A tyrosine on a helix of the target, a bacterial RNA-binding protein, marks this site, with a glutamine beside it and several basic side chains nearby. The binder is an 85-residue miniprotein. All structures and binding outcomes here are computed predictions, and none has been measured.

Target sequence: MKLWLMKSEPDVFSIQDLARDRTTTWEGVRNYQARNFMRDDMKVGDLVLYYHSNADPSGVAGVARVAKLAYPDPTQFDPKSEYYDEGSPKDDPRWLMVDVEFVEAFDEVVSLDRLKSDKALDGMLVIKKGQRLSVQPVEKKHFARVLKLAGAKTKL

Starting binder: MKFTEEERKELKEFFEKILEKIEEEEVEDVNDVYDLIEEEAKTRGPDFRKLIPELFDFLWKNLGFAPYTSFSKEELKELFKEFLE

In silico complex, binder last:
């Protein structure tokens, strides 16, 4: 089982929105690194740190789970979508999405400042200056540490 | 993997640009190299951008991805030569 962190702006789709809907498609990924993680490495049941980006505070807000393996993201073919990609071939779609499902919402967001100040999280990608990868792998020791910081009910 | 003469010329120019950026910027790991490739690809036309997924997947298979993984510019140059063959 691999472990992930996935970023969403809470104004767009928060952990609370996920809790309400139970599952969501993870559309709009337009970065090759993120796409390759979804295409090549994700498996159903993989746990996800749900990260609120561009928020006050930004940080890990809960836990999700991969519910469906990577498949074509239809927004790449819709000219009205902000995610439209005119150059994507229909017979070999460039962009993919997964589905994720709700697991847990934390009582308090584990803020990015809190993550940066915890030495047990040294090397975690989300802390790296300038790292903008919206789908990224998380080492087991880092995932477990974040759960501990959150007082989470979720167990590895 | 076969490229036309013009595709090969554009891929060489593209890669030379990536190497310039690596020399000019503080590029520390493989993740930074991938970011440079993705950003430079955005400056190219749609016909050239069709080649980028193949280049990216080739490098991805040979260099991998891990936090703070170092890289060798010599290895990167050799991989690119292999990609063009």
């Amino acid at each position: 089982m691999k472990l992930w962190l996935m970023k969403s702006e809470p104004d767009v789709f928060s952990i609370q929105d996920l809790a309400r809907d139970r599952t969501t498609t993870w559309e709009g990924v337009r970065n090759y690194q993120a796409r390759n993680f979804m295409r090549d490495d994700m498996k159903v049941g993989d746990l996800v740190l749900y990260y609120h980006s561009n928020a006050d505070p930004s940080g890990v807000a809960g836990v999700a789970r991969v519910a469906k393996l990577a498949y074509p993201d239809p927004t790449q073919f819709d000219p009205k979508s902000e995610y439209y990609d005119e150059g994507s071939p229909k017979d070999d779609p460039r962009w993919l999405m997964v589905d994720v499902e709700f697991v847990e919402a934390f009582d308090e967001v584990v803020s990015l400042d809190r993550l940066k100040s915890d030495k047990a999280l040294d090397g975690m990608l989300v802390i790296k200056k300038g790292q903008r990868l919206s789908v990224q792998p998380v080492e087991k020791k880092h995932f477990a540490r974040v759960l501990k910081l959150a007082g989470a009910k979720t167990k590895l | 993997m076969k490229f036309t003469e013009e595709e090969r010329k554009e891929l060489k120019e593209f890669f030379e640009k990536i190497l310039e950026k690596i020399e000019e910027e503080e590029v520390e790991d493989v993740n930074d190299v991938y970011d440079l490739i993705e950003e430079e690809a955005k400056t190219r036309g749609p016909d050239f951008r069709k080649l980028i997924p193949e280049l990216f997947d080739f490098l991805w298979k040979n260099l991998g991805f891990a936090p703070y993984t170092s890289f060798s510019k010599e290895e990167l140059k050799e991989l690119f030569k292999e990609f063009l063959e």

The binder's second and third helices meet that pair, target Tyr32 and Gln33, while the following loop reaches target Phe37 and Leu125.

The first trial makes F65H in that loop, where the phenylalanine rests against target Phe37, Leu125, Leu133 and Pro137. The variant ranks better and becomes the working design. His65 trades that packing for a hydrogen bond to target Asp41, and binder Trp60 gains one to target Asp40. A ring that can donate a hydrogen bond probably suits this acidic edge of a hydrophobic patch.

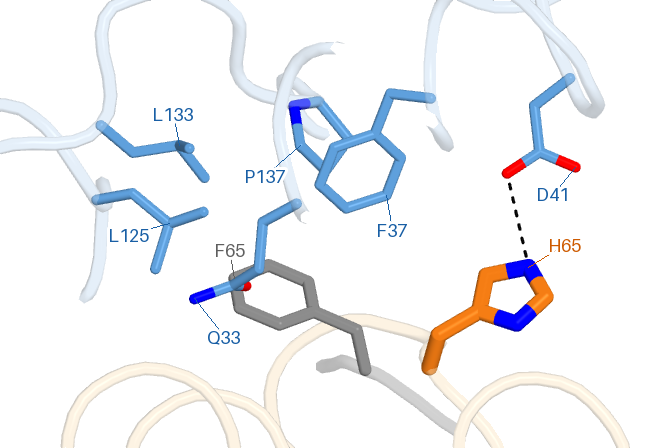
F65H near target Phe37, Asp41 and Leu125, with the old side chain gray, the new one orange and target residues blue. These views use one predicted model apiece and draw its polar contacts as dashes; the text counts only contacts that most of the models share.

Next come D29T, D35Q and E38Q. Binder Asp29 grazes target Lys128, Asp35 hydrogen-bonds to target Gln33, and Glu38 bonds to target Asn31 and the backbone of Tyr32 and Gln33. This is expected to be a stronger binder, and all three mutations are kept. Thr29 remains marginal, Gln35 reaches the backbone of target Gly130 and Arg132, and Gln38 stays against target Asn31 and Tyr32, still bonded to the latter's backbone. Amides both donate and accept hydrogen bonds, which may suit exposed backbone, though no single mutation can be credited.

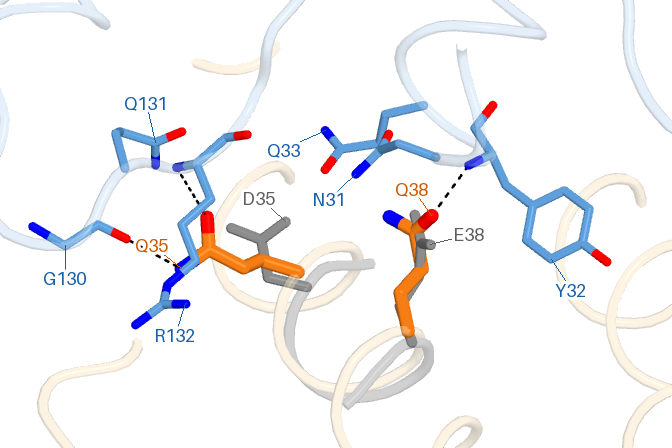
E38Q and D35Q among target Asn31, Tyr32, Gln33, Gly130 and Arg132.

Trial 3 pairs N31T with Q38Y. The binder's own Asn31 hydrogen-bonds to target Gln33 and Gln131, while Gln38 holds the backbone of target Tyr32. The pair ranks far worse. No reliable pose emerges, so crowding by the bulky tyrosine is only a guess.

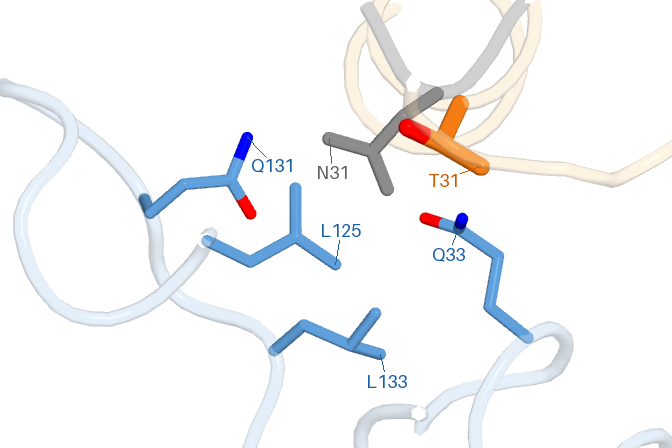
N31T, laid onto the earlier design's pose, near target Gln33 and Gln131.

Q38N, K50S and F56H alter Gln38 by target Tyr32, a lysine that brushes target Arg94, and a ring lying against target Tyr32 and Gln33. A much weaker binder is expected. Asn38 hardly reaches the target, Ser50 has no lasting contact, and His56 keeps the ring's partners. The shorter amide or the more polar ring could be responsible.

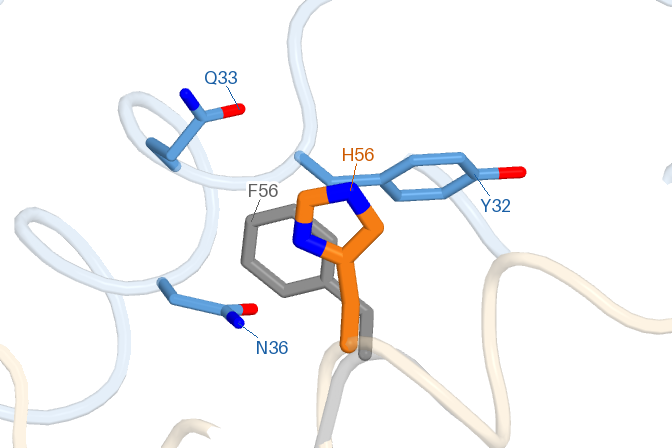
F56H beside target Tyr32, Gln33 and Asn36.

Trial 5 combines Q38N, at the same Tyr32 contact, with W60Q. The tryptophan covers target Gln33, Asn36 and Phe37 and bonds to Asp40. This ranks far worse than the working design. The binder cannot be placed with confidence, leaving no contacts to explain the drop.

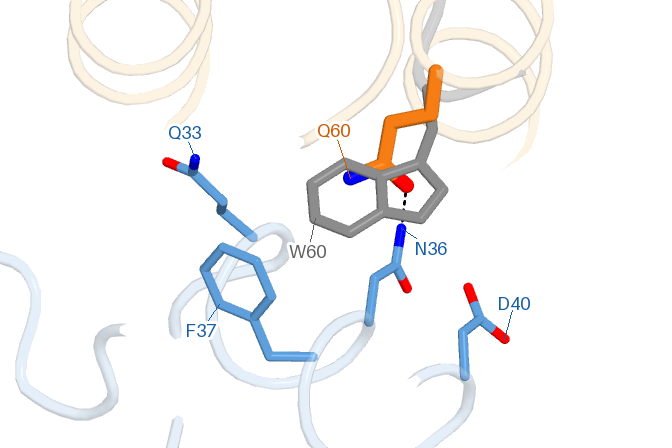
W60Q with target Gln33, Asn36, Phe37 and Asp40.

Of the positions changed by G45S, L51F and F56M, only Phe56 steadily touches the target, at Tyr32 and Gln33. The variant ranks worse. Ser45 and Phe51 form no stable target contacts, and Met56 keeps Tyr32 but loses Gln33. A flexible chain may cover that pair less well than a flat ring.

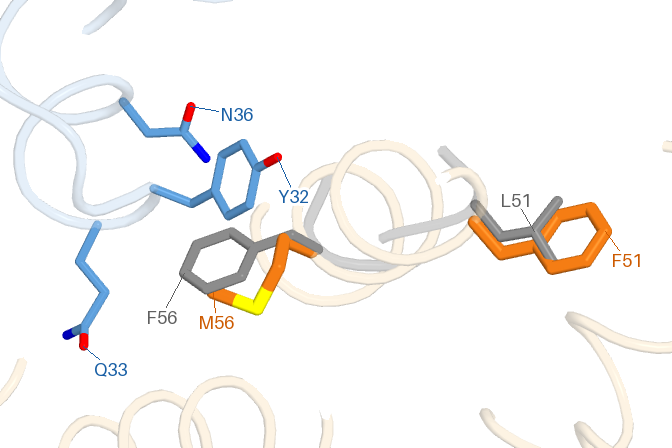
F56M and L51F with target Tyr32, Gln33 and Asn36.

F56V and H65S replace both the ring on target Tyr32 and Gln33 and the histidine, which now touches target Phe37 as well as Asp41. The expectation is a far weaker binder. There is no trustworthy pose to inspect, though shrinking both side chains plausibly removes too much contact surface.

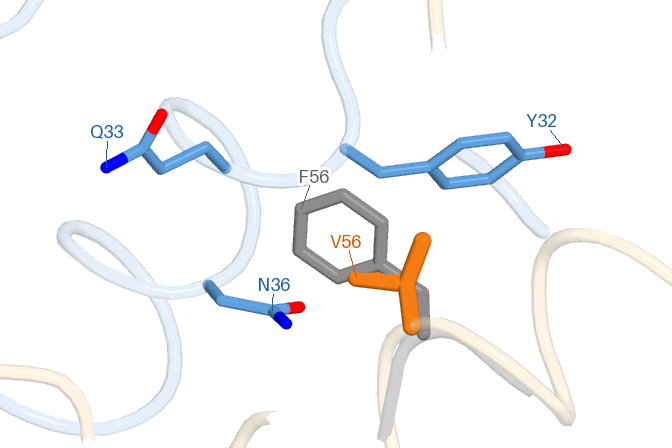
F56V near target Tyr32, Gln33 and Asn36.

In trial 8, N31Q lengthens the amide bonded to target Gln33 and Gln131, and P53W replaces a proline against target Tyr32. Together they rank far worse. Gln31 keeps its bonds and Trp53 reaches target Tyr32 and Arg94, but binder Ile52 loses Tyr32. The indole may disturb the fit around the tyrosine despite adding contact.

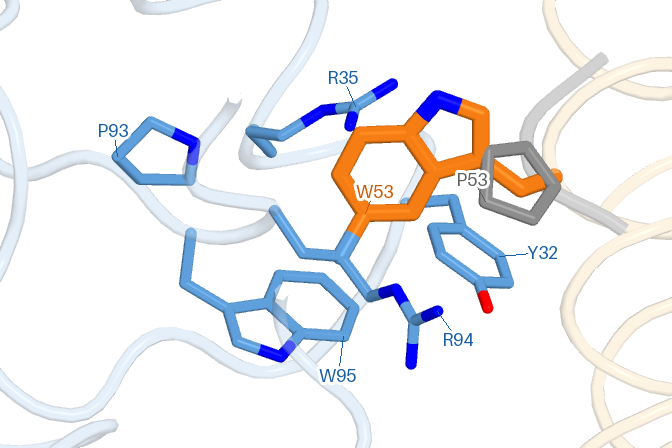
P53W among target Tyr32, Arg35, Arg94 and Trp95.

E39T and P53V change a glutamate salt-bridged to target Arg132 and the same proline on Tyr32. The design is expected to bind much more weakly. Val53 still meets the tyrosine, but Thr39 has no steady partner, binder Gln35 loses the Arg132 backbone, and binder Trp60 and His65 shed some packing. The missing charge is a plausible cause, though it cannot be separated from the proline's loss.

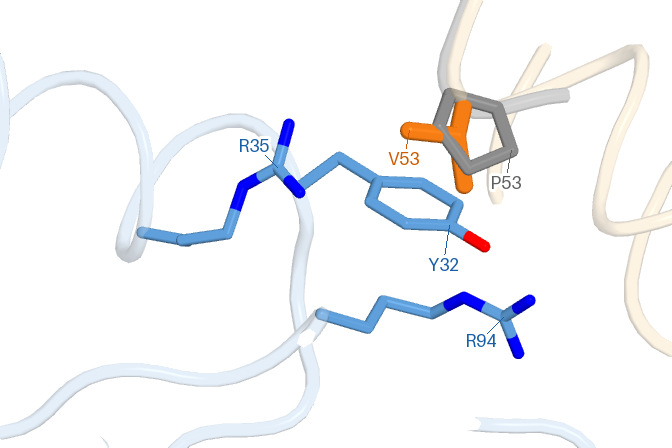
P53V beside target Tyr32, Arg35 and Arg94.

Trial 10 brings N31Q, E39A and H65N, at the binder's links to target Gln33 and Gln131, to Arg132, and to Phe37 and Asp41, respectively. It ranks far worse. Gln31 retains its hydrogen bonds, but Ala39 cannot form the salt bridge and Asn65 only skims its partners. Either loss could matter.

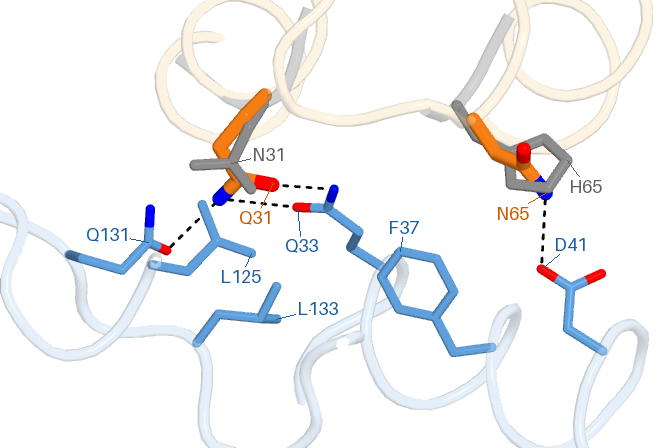
N31Q and H65N with target Gln33, Phe37, Asp41 and Gln131.

I52F and W60Q change an isoleucine on target Tyr32 and the tryptophan spanning target Gln33, Asn36, Phe37 and Asp40. The result is expected to be a weaker binder. Phe52 stays on the tyrosine, while Gln60 touches and hydrogen-bonds to Asn36 alone. An amide probably cannot replace the indole's broad face.

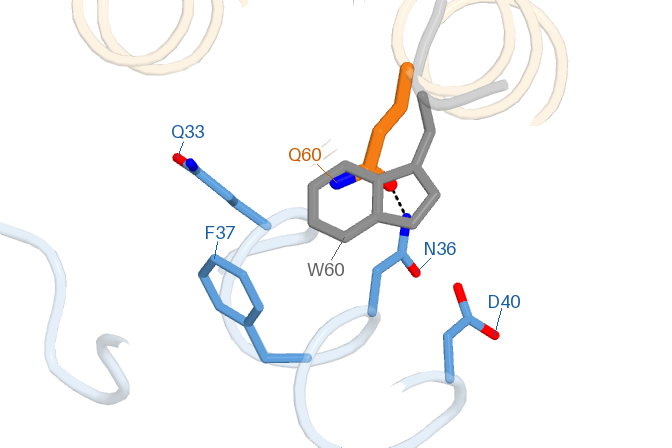
W60Q beside target Gln33, Asn36, Phe37 and Asp40.

Trial 12 makes F56T alone, at the ring against target Tyr32 and Gln33. It ranks far worse. Thr56 meets only Tyr32, binder Gln38 lets go of that tyrosine, and binder Gln35 loses target Gly130. This suggests that the ring also helps seat the neighbouring helix.

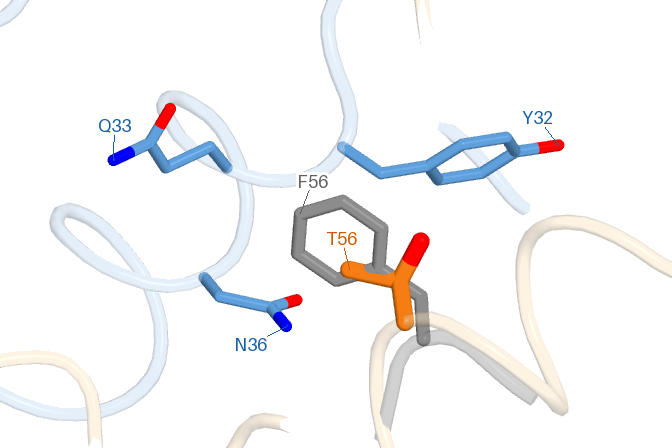
F56T with target Tyr32, Gln33 and Asn36.

N31A and T69A trim the binder asparagine bonded to target Gln33 and Gln131 and a loop threonine with no steady target partner. Weaker binding is expected. Ala31 scarcely reaches either glutamine, Ala69 remains uninvolved, and binder Gln38 loses its packing against target Tyr32. Reduced contact at position 31 seems the likelier cause, but it is not isolated.

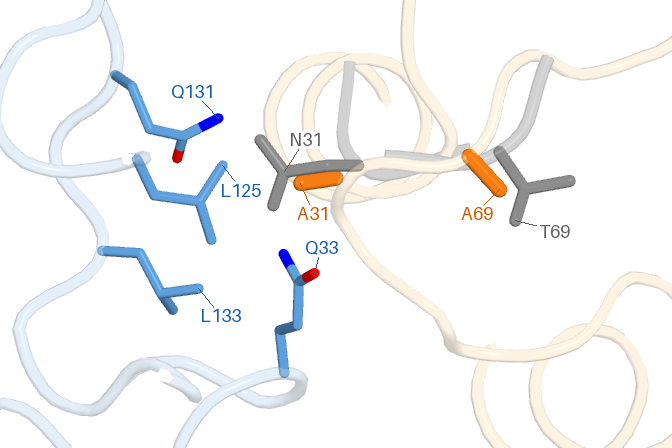
N31A and T69A with target Gln33, Leu125, Gln131 and Leu133.

F56V now appears by itself, again replacing the ring on target Tyr32 and Gln33. The variant ranks far worse. Val56 retains only Tyr32, and binder Gln35 loses its bond to target Gly130. Since valine fares like the similarly shaped threonine, hydrophobicity alone seems insufficient here.

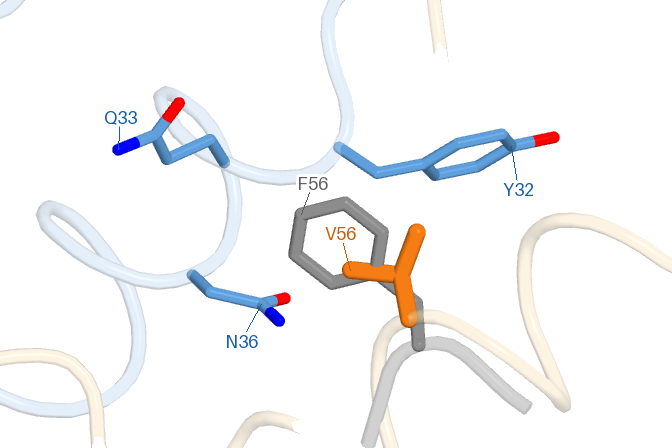
F56V beside target Tyr32, Gln33 and Asn36.

Trial 15 makes N31V and E39D, changing the amide bonded to target Gln33 and Gln131 and the acid paired with target Arg132. It ranks better and becomes the working design. Val31 lies against Gln33 and hydrogen-bonds to it through its own backbone, while Asp39 preserves the salt bridge. Binder Asp32 and Gln35 both gain contact with target Gln131. The compact side chains may let this helix settle more snugly, though the credit cannot be divided.

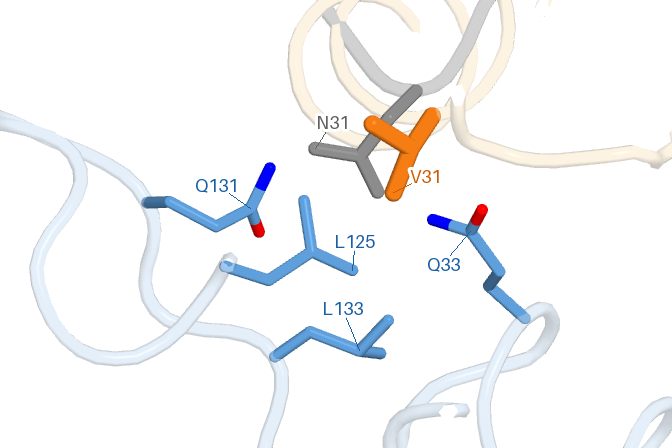
N31V near target Gln33, Leu125, Gln131 and Leu133.

On that background, F56M alone replaces the phenylalanine against target Tyr32 and Gln33. This is expected to be a weaker binder. Met56 again touches only Tyr32. The penalty is milder than with valine or threonine, perhaps because methionine fills more of the ring's space.

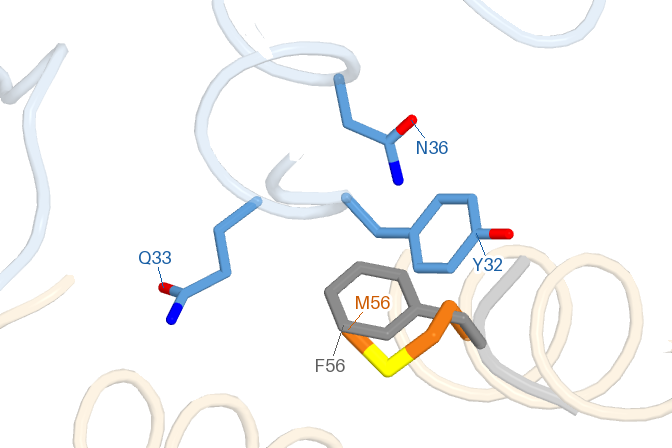
F56M with target Tyr32, Gln33 and Asn36.

The best design is therefore that of trial 15, carrying D29T, N31V, D35Q, E38Q, E39D and F65H. It ranks far better than the start, and its interface is predicted with confidence.

Final binder: MKFTEEERKELKEFFEKILEKIEEEEVETVVDVYQLIQDEAKTRGPDFRKLIPELFDFLWKNLGHAPYTSFSKEELKELFKEFLE

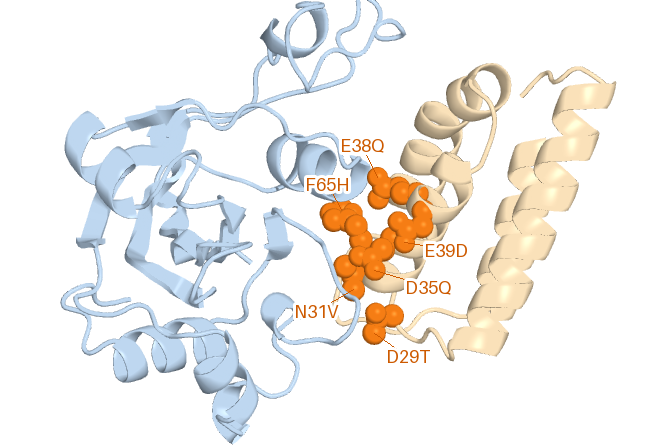
The whole final complex, with the target pale blue, the binder pale orange and side chains that differ from the start as orange spheres.

The predictions favor a binder that surrounds target Tyr32 and Gln33, with Phe56 spanning both, Ile52, Pro53 and Gln38 against the tyrosine, and Val31 and Tyr34 against the glutamine. The case for a large nonpolar ring at position 56 is the firmest, since single mutations isolate it. Beside this core, they favor rings that both pack and donate hydrogen bonds: binder Trp60 and His65 lie on target Phe37 and bond to Asp40 and Asp41, respectively.

Around the edge, the favored design offers Gln35 and Gln38 to the target's backbone and acids to its basic residues. Binder Asp39 pairs with target Arg132, while the unvaried Asp32 pairs with target Lys128, and Asp57, also unvaried, with target Arg35 and Arg39. The clearest thing to avoid is a small branched residue at binder position 56. On the less certain evidence of combined mutations, the predictions also disfavor shortening or enlarging Gln38, replacing Pro53, removing the charge at 39, and swapping the rings at 60 or 65 for smaller polar side chains.